Interviewer: This site on a nucleotide-binding protein mixes greasy patches with charged side chains and exposed backbone. A binder has to cover the former while giving the latter polar partners.

The target: MAKPKFRLPETEDGTVVFNTDPLIIKSHYRIDYIHSYAEDSPFFIGLSQGKLLGSECRRCHERFATPRAYCMQCGSATKWIELPLEGRVHTWTTCYMGSEEFLKETPFNLVLVEFDGVDTLFLARLVGVTQDQIQIGMRIRAQFLRNSKFKPTDVYFVPA

The starting 63-residue minibinder: GYNVYVYVIINGKLYIFYFPFKKKDKKELLEEVLDFLIWILNKFFFFPKKKKKFKFKIYIYYD

The two are predicted to dock like this:
């Protein structure tokens, strides 16, 4: 993939960025550890800047909602693209953690998001609605955590 | 610690993920599971928009 250009982001929540190519971060969780997302690093930097980055095939122009170094249709190299922040519910599921006795404690909704001009769906959390309010085709928009942790859950969706 | 089992059903196919977590509260556990699950499913599974009848279910269980 052609690499987007980023300057080193700053954070306020104790997450420290050491490098952006590849992205190298230090997260404070009970244990200090170092990890990297490798060639997917620009996606997570993008989340810290309020952007959803996907990929576009350089040959067939198929657009993927997630970063993919090579096109799943034709195998050609891809480039980074910026996705729209508004989309629609394609499909959803409600998830419960734990046994039946804990079902009331942690329900959350996951959604496959459909974007205009993008050929694949994006899986994310849907927040701000109860499961009985969710409808296929419902308009939703991306929200980003103010203090990025450089994690997939830094982005979630809410009703538009 | 918790042993977390995530059952993902996509168009009738079952996928099982197992997470042996050390001692954590439930919120931290949820966040860890979500981060892994969301990224792995987005990267590993192909979700073409042209397929209009995507059905998926996810069950998370821990003991």
């Amino acid at each position: 993939m052609a690499k987007p250009k980023f300057r080193l982001p700053e954070t306020e929540d104790g997450t420290v960025v050491f490098n952006t190519d590849p992205l190298i971060i230090k997260s404070h969780y009970r244990i200090d550890y170092i990890h990297s997302y490798a060639e997917d690093s620009p996606f997570f930097i993008g989340l810290s800047q309020g952007k959803l980055l996907g990929s576009e095939c350089r040959r067939c122009h198929e657009r993927f909602a997630t970063p993919r170094a090579y096109c799943m249709q034709c195998g050609s190299a891809t480039k980074w693209i910026e996705l729209p922040l508004e989309g629609r519910v394609h499909t959803w599921t409600t998830c419960y953690m734990g046994s039946e006795e804990f079902l009331k404690e942690t329900p959350f909704n996951l959604v496959l998001v459909e974007f205009d001009g993008v050929d694949t769906l994006f899986l994310a959390r849907l927040v701000g609605v109860t499961q009985d309010q969710i409808q296929i085709g419902m308009r939703i928009r991306a929200q980003f955590l103010r203090n990025s942790k450089f994690k997939p859950t830094d982005v979630y969706f809410v009703p538009a | 610690g918790y042993n977390v089992y995530v059952y993902v059903i996509i168009n009738g196919k079952l996928y099982i993920f197992y997470f042996p977590f050390k001692k954590k509260d439930k919120k931290e556990l949820l966040e860890e599971v979500l981060d892994f699950l969301i990224w792995i499913l987005n990267k590993f599974f192909f979700f073409p928009k042209k397929k209009k009848k995507f059905k998926f279910k996810i069950y998370i269980y821990y003991d």

Designer: Every structure here is modeled, and every verdict on binding is computed rather than measured. Each candidate is compared with the parent sequence, the best so far. Swapped residues are the binder's, and the partners they touch are the target's.

Interviewer: Take Leu30Met + Lys43His + Phe56Ala. Leu30 touches target Met97 and Phe108, Lys43 pairs with Asp40, and Phe56 covers a sheet patch including Trp92, Leu110 and Leu112.

Designer: Predicted binding is much weaker. Met30 keeps its partners, but His43 loses the salt bridge and Ala56 only grazes Thr93. Either loss could be responsible.

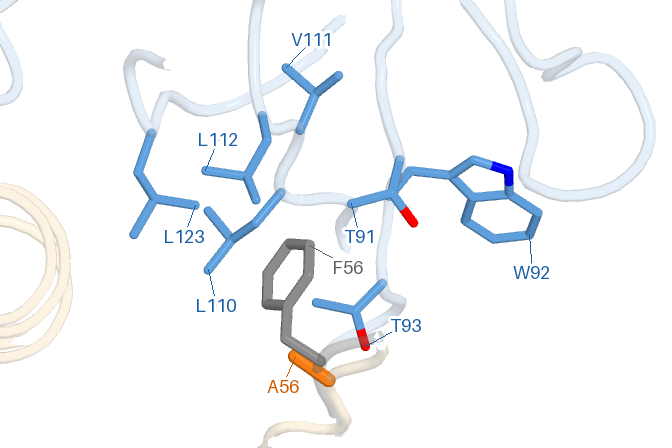
Phe56Ala near target Trp92, Leu110 and Leu112, with the old side chain gray, the new orange and target residues blue. These views use one predicted model apiece and draw its polar contacts as dashes; the text follows the consensus of the predictions, so the two can differ.

Interviewer: And Glu28Lys + Asn42Gln + Tyr61Phe? Glu28 has no lasting partner, Asn42 hydrogen-bonds to target Leu123's backbone, and Tyr61 grazes Gly98.

Designer: They are predicted to be tolerated, without gain. Gln42 keeps that bond and adds one to Thr66, so a longer amide apparently fits.

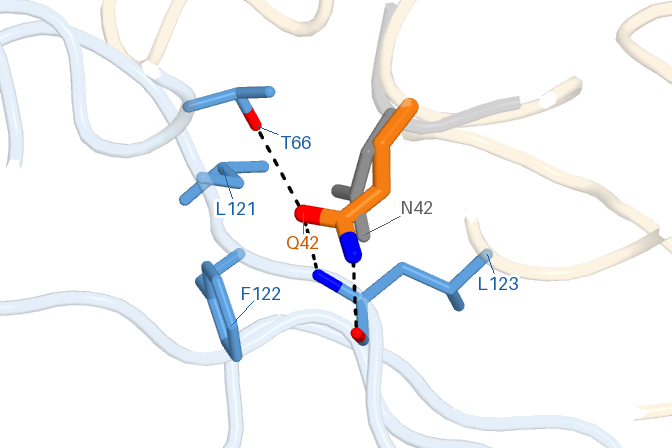
Asn42Gln beside target Thr66, Phe122 and Leu123.

Interviewer: What about Glu28Ile + Asp35Asn + Ile60Thr? Asp35 hydrogen-bonds to target Thr153, and Ile60 lies against Met97 and Phe108.

Designer: This is computed to be unfavorable. Asn35 keeps its bonds, while Thr60 loses Phe108 and a backbone bond to Tyr96. Reduced hydrophobic contact may matter, as may removing a negative charge near target Lys151.

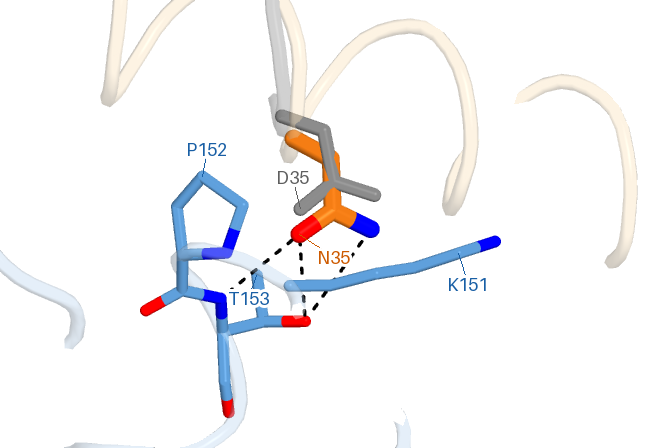
Asp35Asn beside target Lys151, Pro152 and Thr153.

Interviewer: Consider Asp35Tyr + Trp39Met + Lys49Leu. Trp39 rests among target Phe43, Phe44 and Pro67, and Lys49 bonds to the backbone of Phe115, Val118 and Asp119.

Designer: The swaps are predicted to destabilize the complex. Tyr35 and Leu49 lose their hydrogen bonds, and Met39 misses Phe43 and Pro67. All three plausibly contribute.

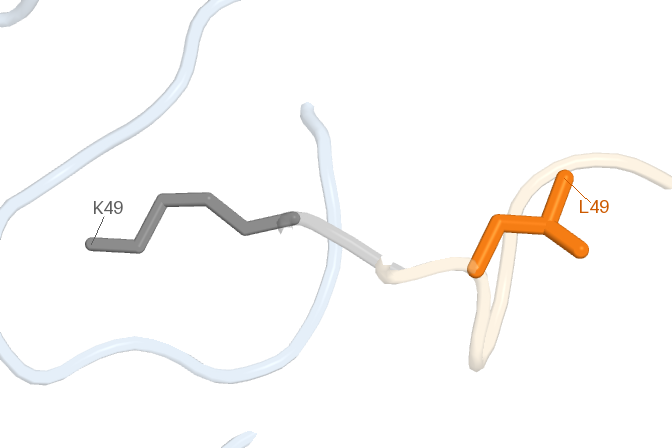
Lys49Leu, with the old binder superimposed on the new pose.

Interviewer: How does Phe44Tyr + Lys53Pro + Phe56Leu fare? Only Phe56, on the sheet, has steady target contacts beforehand.

Designer: Predicted binding is much stronger, and this becomes the parent sequence. Pro53 meets Ile136, Leu56 makes a backbone bond to Thr93, and Tyr44 stays unengaged. Proline may stiffen the loop while leucine lets the strand settle, but neither effect is isolated.

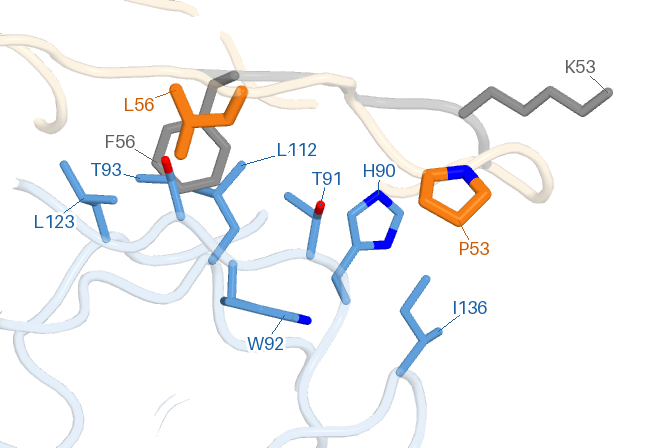
Phe56Leu and Lys53Pro near target His90, Thr93 and Ile136.

Interviewer: And Phe46Tyr + Phe54Ile + Tyr61Phe? Phe46 touches target Phe64 and Met72, while Phe54 meets His90, Leu112 and Leu121.

Designer: Predicted binding hardly changes. Tyr46 trades Phe64 for hydrogen bonds to Glu62 and Gln73. Ile54 keeps its partners, suggesting a ring is optional there.

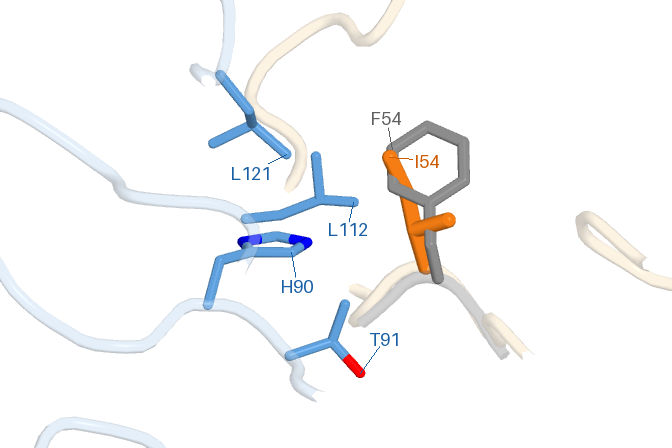
Phe54Ile beside target His90, Leu112 and Leu121.

Interviewer: What of Leu30Lys + Ile38Leu + Tyr61Glu? Ile38, in the helix, touches target Leu110.

Designer: This candidate is predicted to be damaging. Leu38 moves to Leu123 and Ala124, and Glu61 has no partner. Lys30 brings charge against nonpolar Met97 and Phe108, a likely cost.

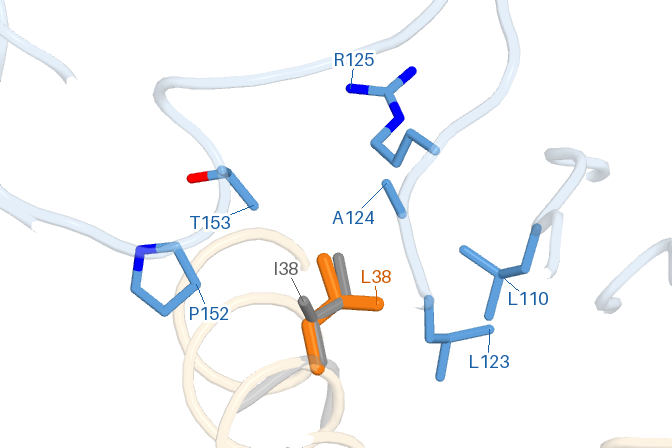
Ile38Leu near target Leu110, Leu123 and Ala124.

Interviewer: Take Trp39Lys + Phe45Gln + Pro48Gln. Trp39 fills its hydrophobic pocket, Phe45's backbone bonds to target Arg68, and Pro48 skims Thr120.

Designer: They are predicted to destabilize the complex severely. The binder shifts, Lys39 leaves most of the pocket, and Gln45 loses Arg68. Replacing a large ring with a charge probably contributes.

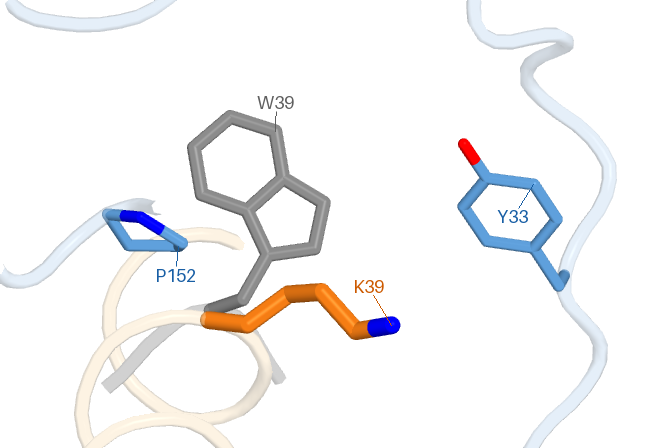
Trp39Lys near target Tyr33 and Pro152, with the old binder overlaid on the new pose.

Interviewer: And Lys24Ile + Leu41Val + Phe46Tyr? Lys24 is unengaged, Leu41 touches target Leu123, and Phe46 meets Phe64 and Met72.

Designer: The combination is predicted to be advantageous and becomes the parent sequence. Ile24 grazes Tyr29, Val41 keeps Leu123, and Tyr46 bonds to Glu62 and Gln73. Those bonds may help, but the earlier Tyr46 candidate shows no gain, so tyrosine cannot take sole credit.

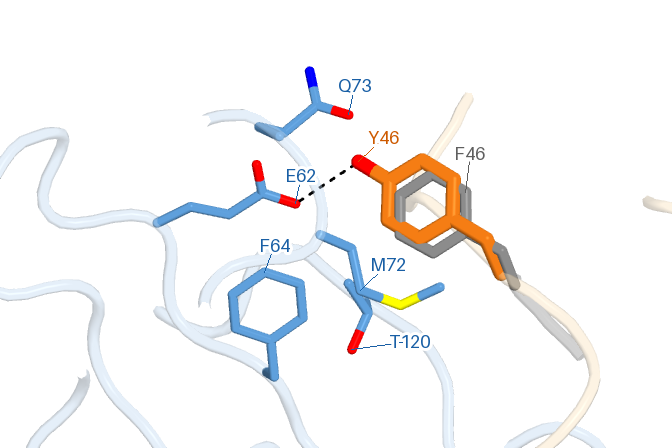
Phe46Tyr among target Glu62, Phe64, Met72 and Gln73.

Interviewer: Consider Tyr46Phe + Phe54Ser + Ile60Leu. Tyr46 holds those bonds, Phe54 covers target Leu112 and Leu121, and Ile60 meets Met97 and Phe108.

Designer: This is computed to be strongly unfavorable. Leu60 keeps its partners, but Phe46 loses the bonds and Ser54 uncovers both leucines, the likelier causes.

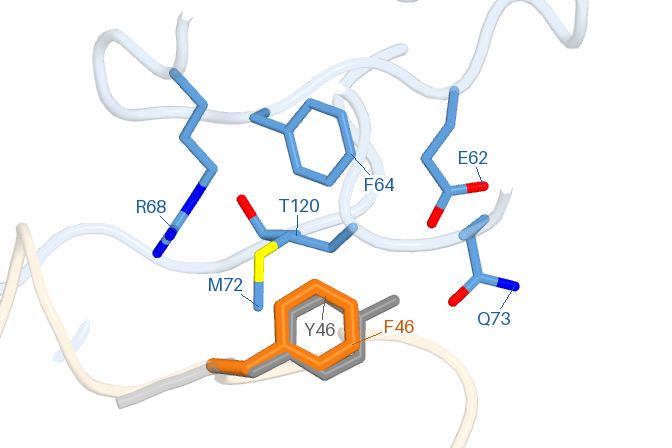
Tyr46Phe among target Glu62, Phe64 and Gln73.

Interviewer: What about Phe47Ile + Phe54Ile + Tyr61Phe? Both loop phenylalanines touch target Leu112 and Leu121, while Tyr61 is free.

Designer: Predicted binding stays about level. Ile47 retains both leucines and Ile54 retains Leu121, so branched hydrophobic side chains seem sufficient.

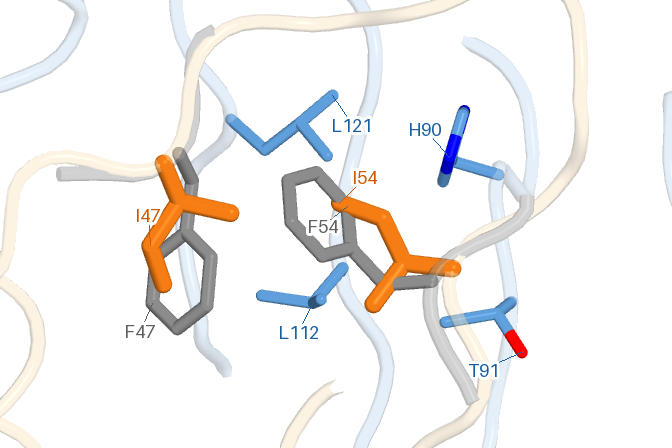
Phe54Ile and Phe47Ile beside target Leu112 and Leu121.

Interviewer: And Trp39Tyr + Asn42Tyr + Lys43Tyr? Beside Trp39's pocket, Asn42 bonds to target Thr66 and Leu123, and Lys43 pairs with Asp40.

Designer: Here predicted binding is weaker. Tyr39 and Tyr43 hydrogen-bond to Asp40, which probably cannot repay the lost salt bridge, asparagine bonds and pocket coverage.

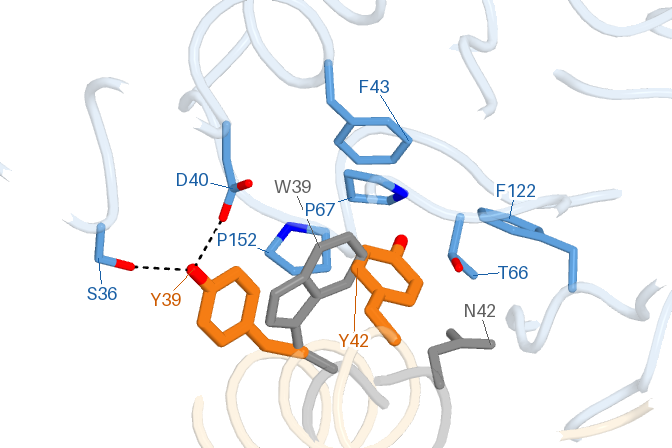
Asn42Tyr and Trp39Tyr near target Asp40, Phe43 and Thr66.

Interviewer: How does Trp39Tyr + Phe54Gln + Tyr62Ser fare? Besides the pocket and leucine contacts, this involves Tyr62, against target Met97 and Phe102.

Designer: It is predicted to be damaging. Tyr39 misses Phe43 and Pro67, Gln54 loses Leu112 and its Thr91 bond, and Ser62 scarcely reaches the target. Less nonpolar burial is a plausible reason.

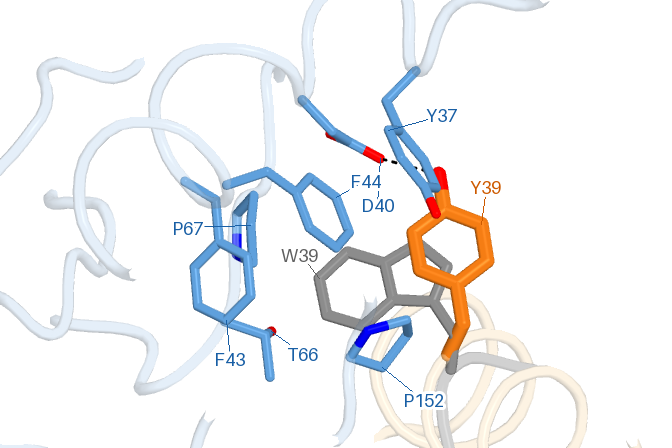
Trp39Tyr among target Asp40, Phe43, Phe44 and Pro67.

Interviewer: Take Asp25Ser + Leu30Ile + Phe47Leu. Asp25 is free, Leu30 now touches target Glu105 and Phe108, and Phe47 spans Leu112 and Leu121.

Designer: The set is computed to be unfavorable. Ile30 loses Phe108 and Leu47 loses Leu112, suggesting that shape matters alongside hydrophobicity.

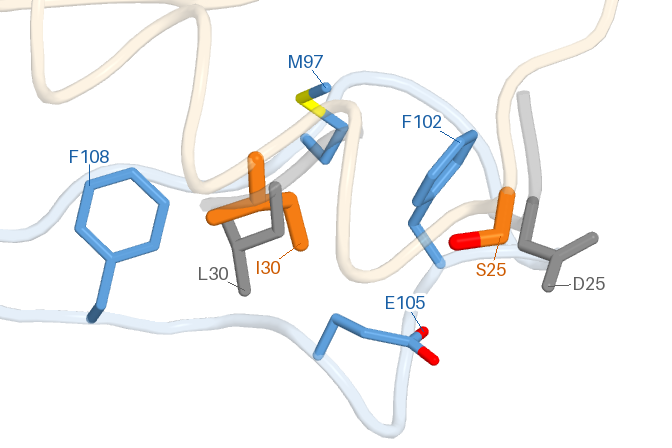
Leu30Ile and Asp25Ser with target Met97, Glu105 and Phe108, the old binder overlaid on the new pose.

Interviewer: And Lys23Gln + Glu32Gln + Phe47Ile? Lys23 touches target Tyr29, and Glu32 pairs with Lys151.

Designer: These are predicted to be tolerated, with no improvement. Both contacts fade and so appear dispensable, while Ile47 again holds both leucines.

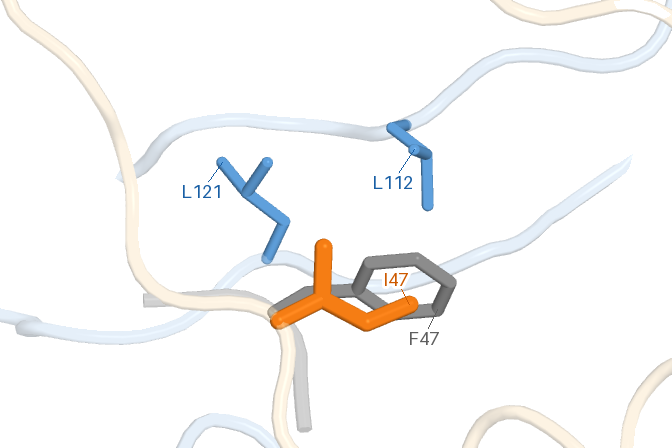
Phe47Ile beside target Leu112 and Leu121.

Interviewer: What of Leu34Phe + Asn42Asp + Lys50Tyr? Leu34 touches target Phe108, Asn42 lies against Phe122, and Lys50 brushes His90.

Designer: Predicted binding is far weaker. Asp42 keeps its bonds but loses Phe122, and Phe34 reaches Thr153 as binder Asp35 loosens there. Buried charge or crowding could be responsible, but the contacts leave this unsettled.

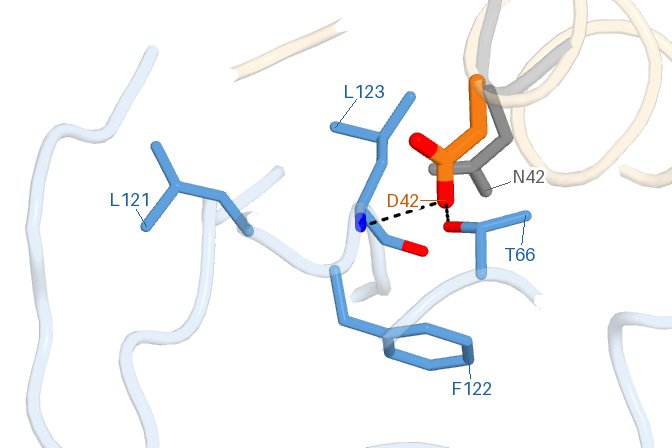
Asn42Asp near target Thr66, Phe122 and Leu123, with the old binder overlaid on the new pose.

Interviewer: Consider Ile38Tyr + Phe47Lys + Pro53Tyr. Ile38 touches target Leu110 and Pro152, Phe47 the leucine pair, and Pro53 His90 and Ile136.

Designer: They are predicted to be very damaging. Tyr38 gains neighbors, perhaps by crowding them, Lys47 loses Leu112, and Tyr53 leaves His90 and Ile136. Charge on a greasy patch probably adds to the cost.

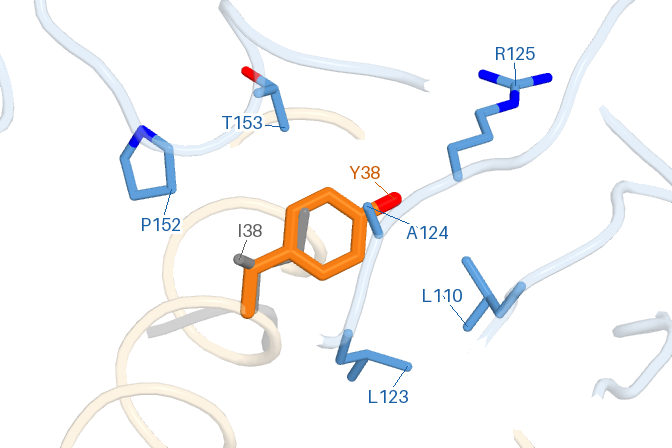
Ile38Tyr near target Leu110, Leu123 and Pro152, with the old binder overlaid on the new pose.

Interviewer: Which candidate is best overall?

Designer: The one carrying Lys24Ile + Leu41Val + Phe44Tyr + Phe46Tyr + Lys53Pro + Phe56Leu. Its interface is confidently modeled, and predicted binding is much stronger than at the start.

Its sequence: GYNVYVYVIINGKLYIFYFPFKKIDKKELLEEVLDFLIWIVNKYFYFPKKKKPFKLKIYIYYD

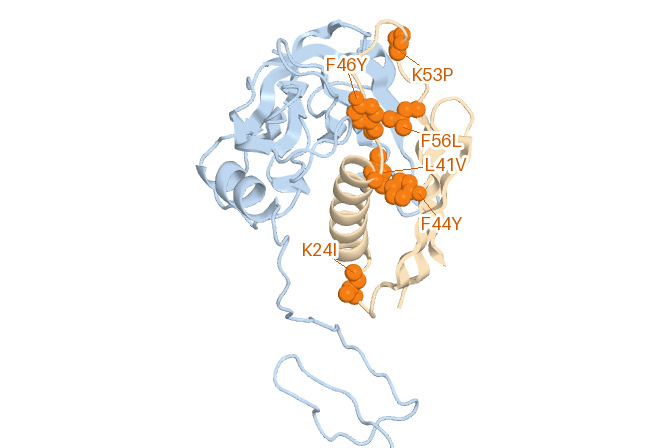
The final complex, with the target pale blue, the binder pale orange and side chains changed from the start as orange spheres.

Interviewer: So what does this target want?

Designer: The swaps come in groups, so individual preferences are inferred. On the binder's helix, the predictions favor Trp39 in the hydrophobic pocket, aliphatic Leu30, Leu34 and Ile38, a neutral amide at 42, and Asp35 and Lys43 facing polar partners.

Along the binder's loop and strand, they favor phenylalanine or isoleucine at 47 and 54, Lys49 reaching target backbone, Pro53 together with Leu56, and Ile60 and Tyr62 covering target Met97. Tyr46 may help too. They disfavor new charges on greasy patches, tiny or polar replacements for hydrophobic contacts, and extra aromatic bulk along the helix's binding face.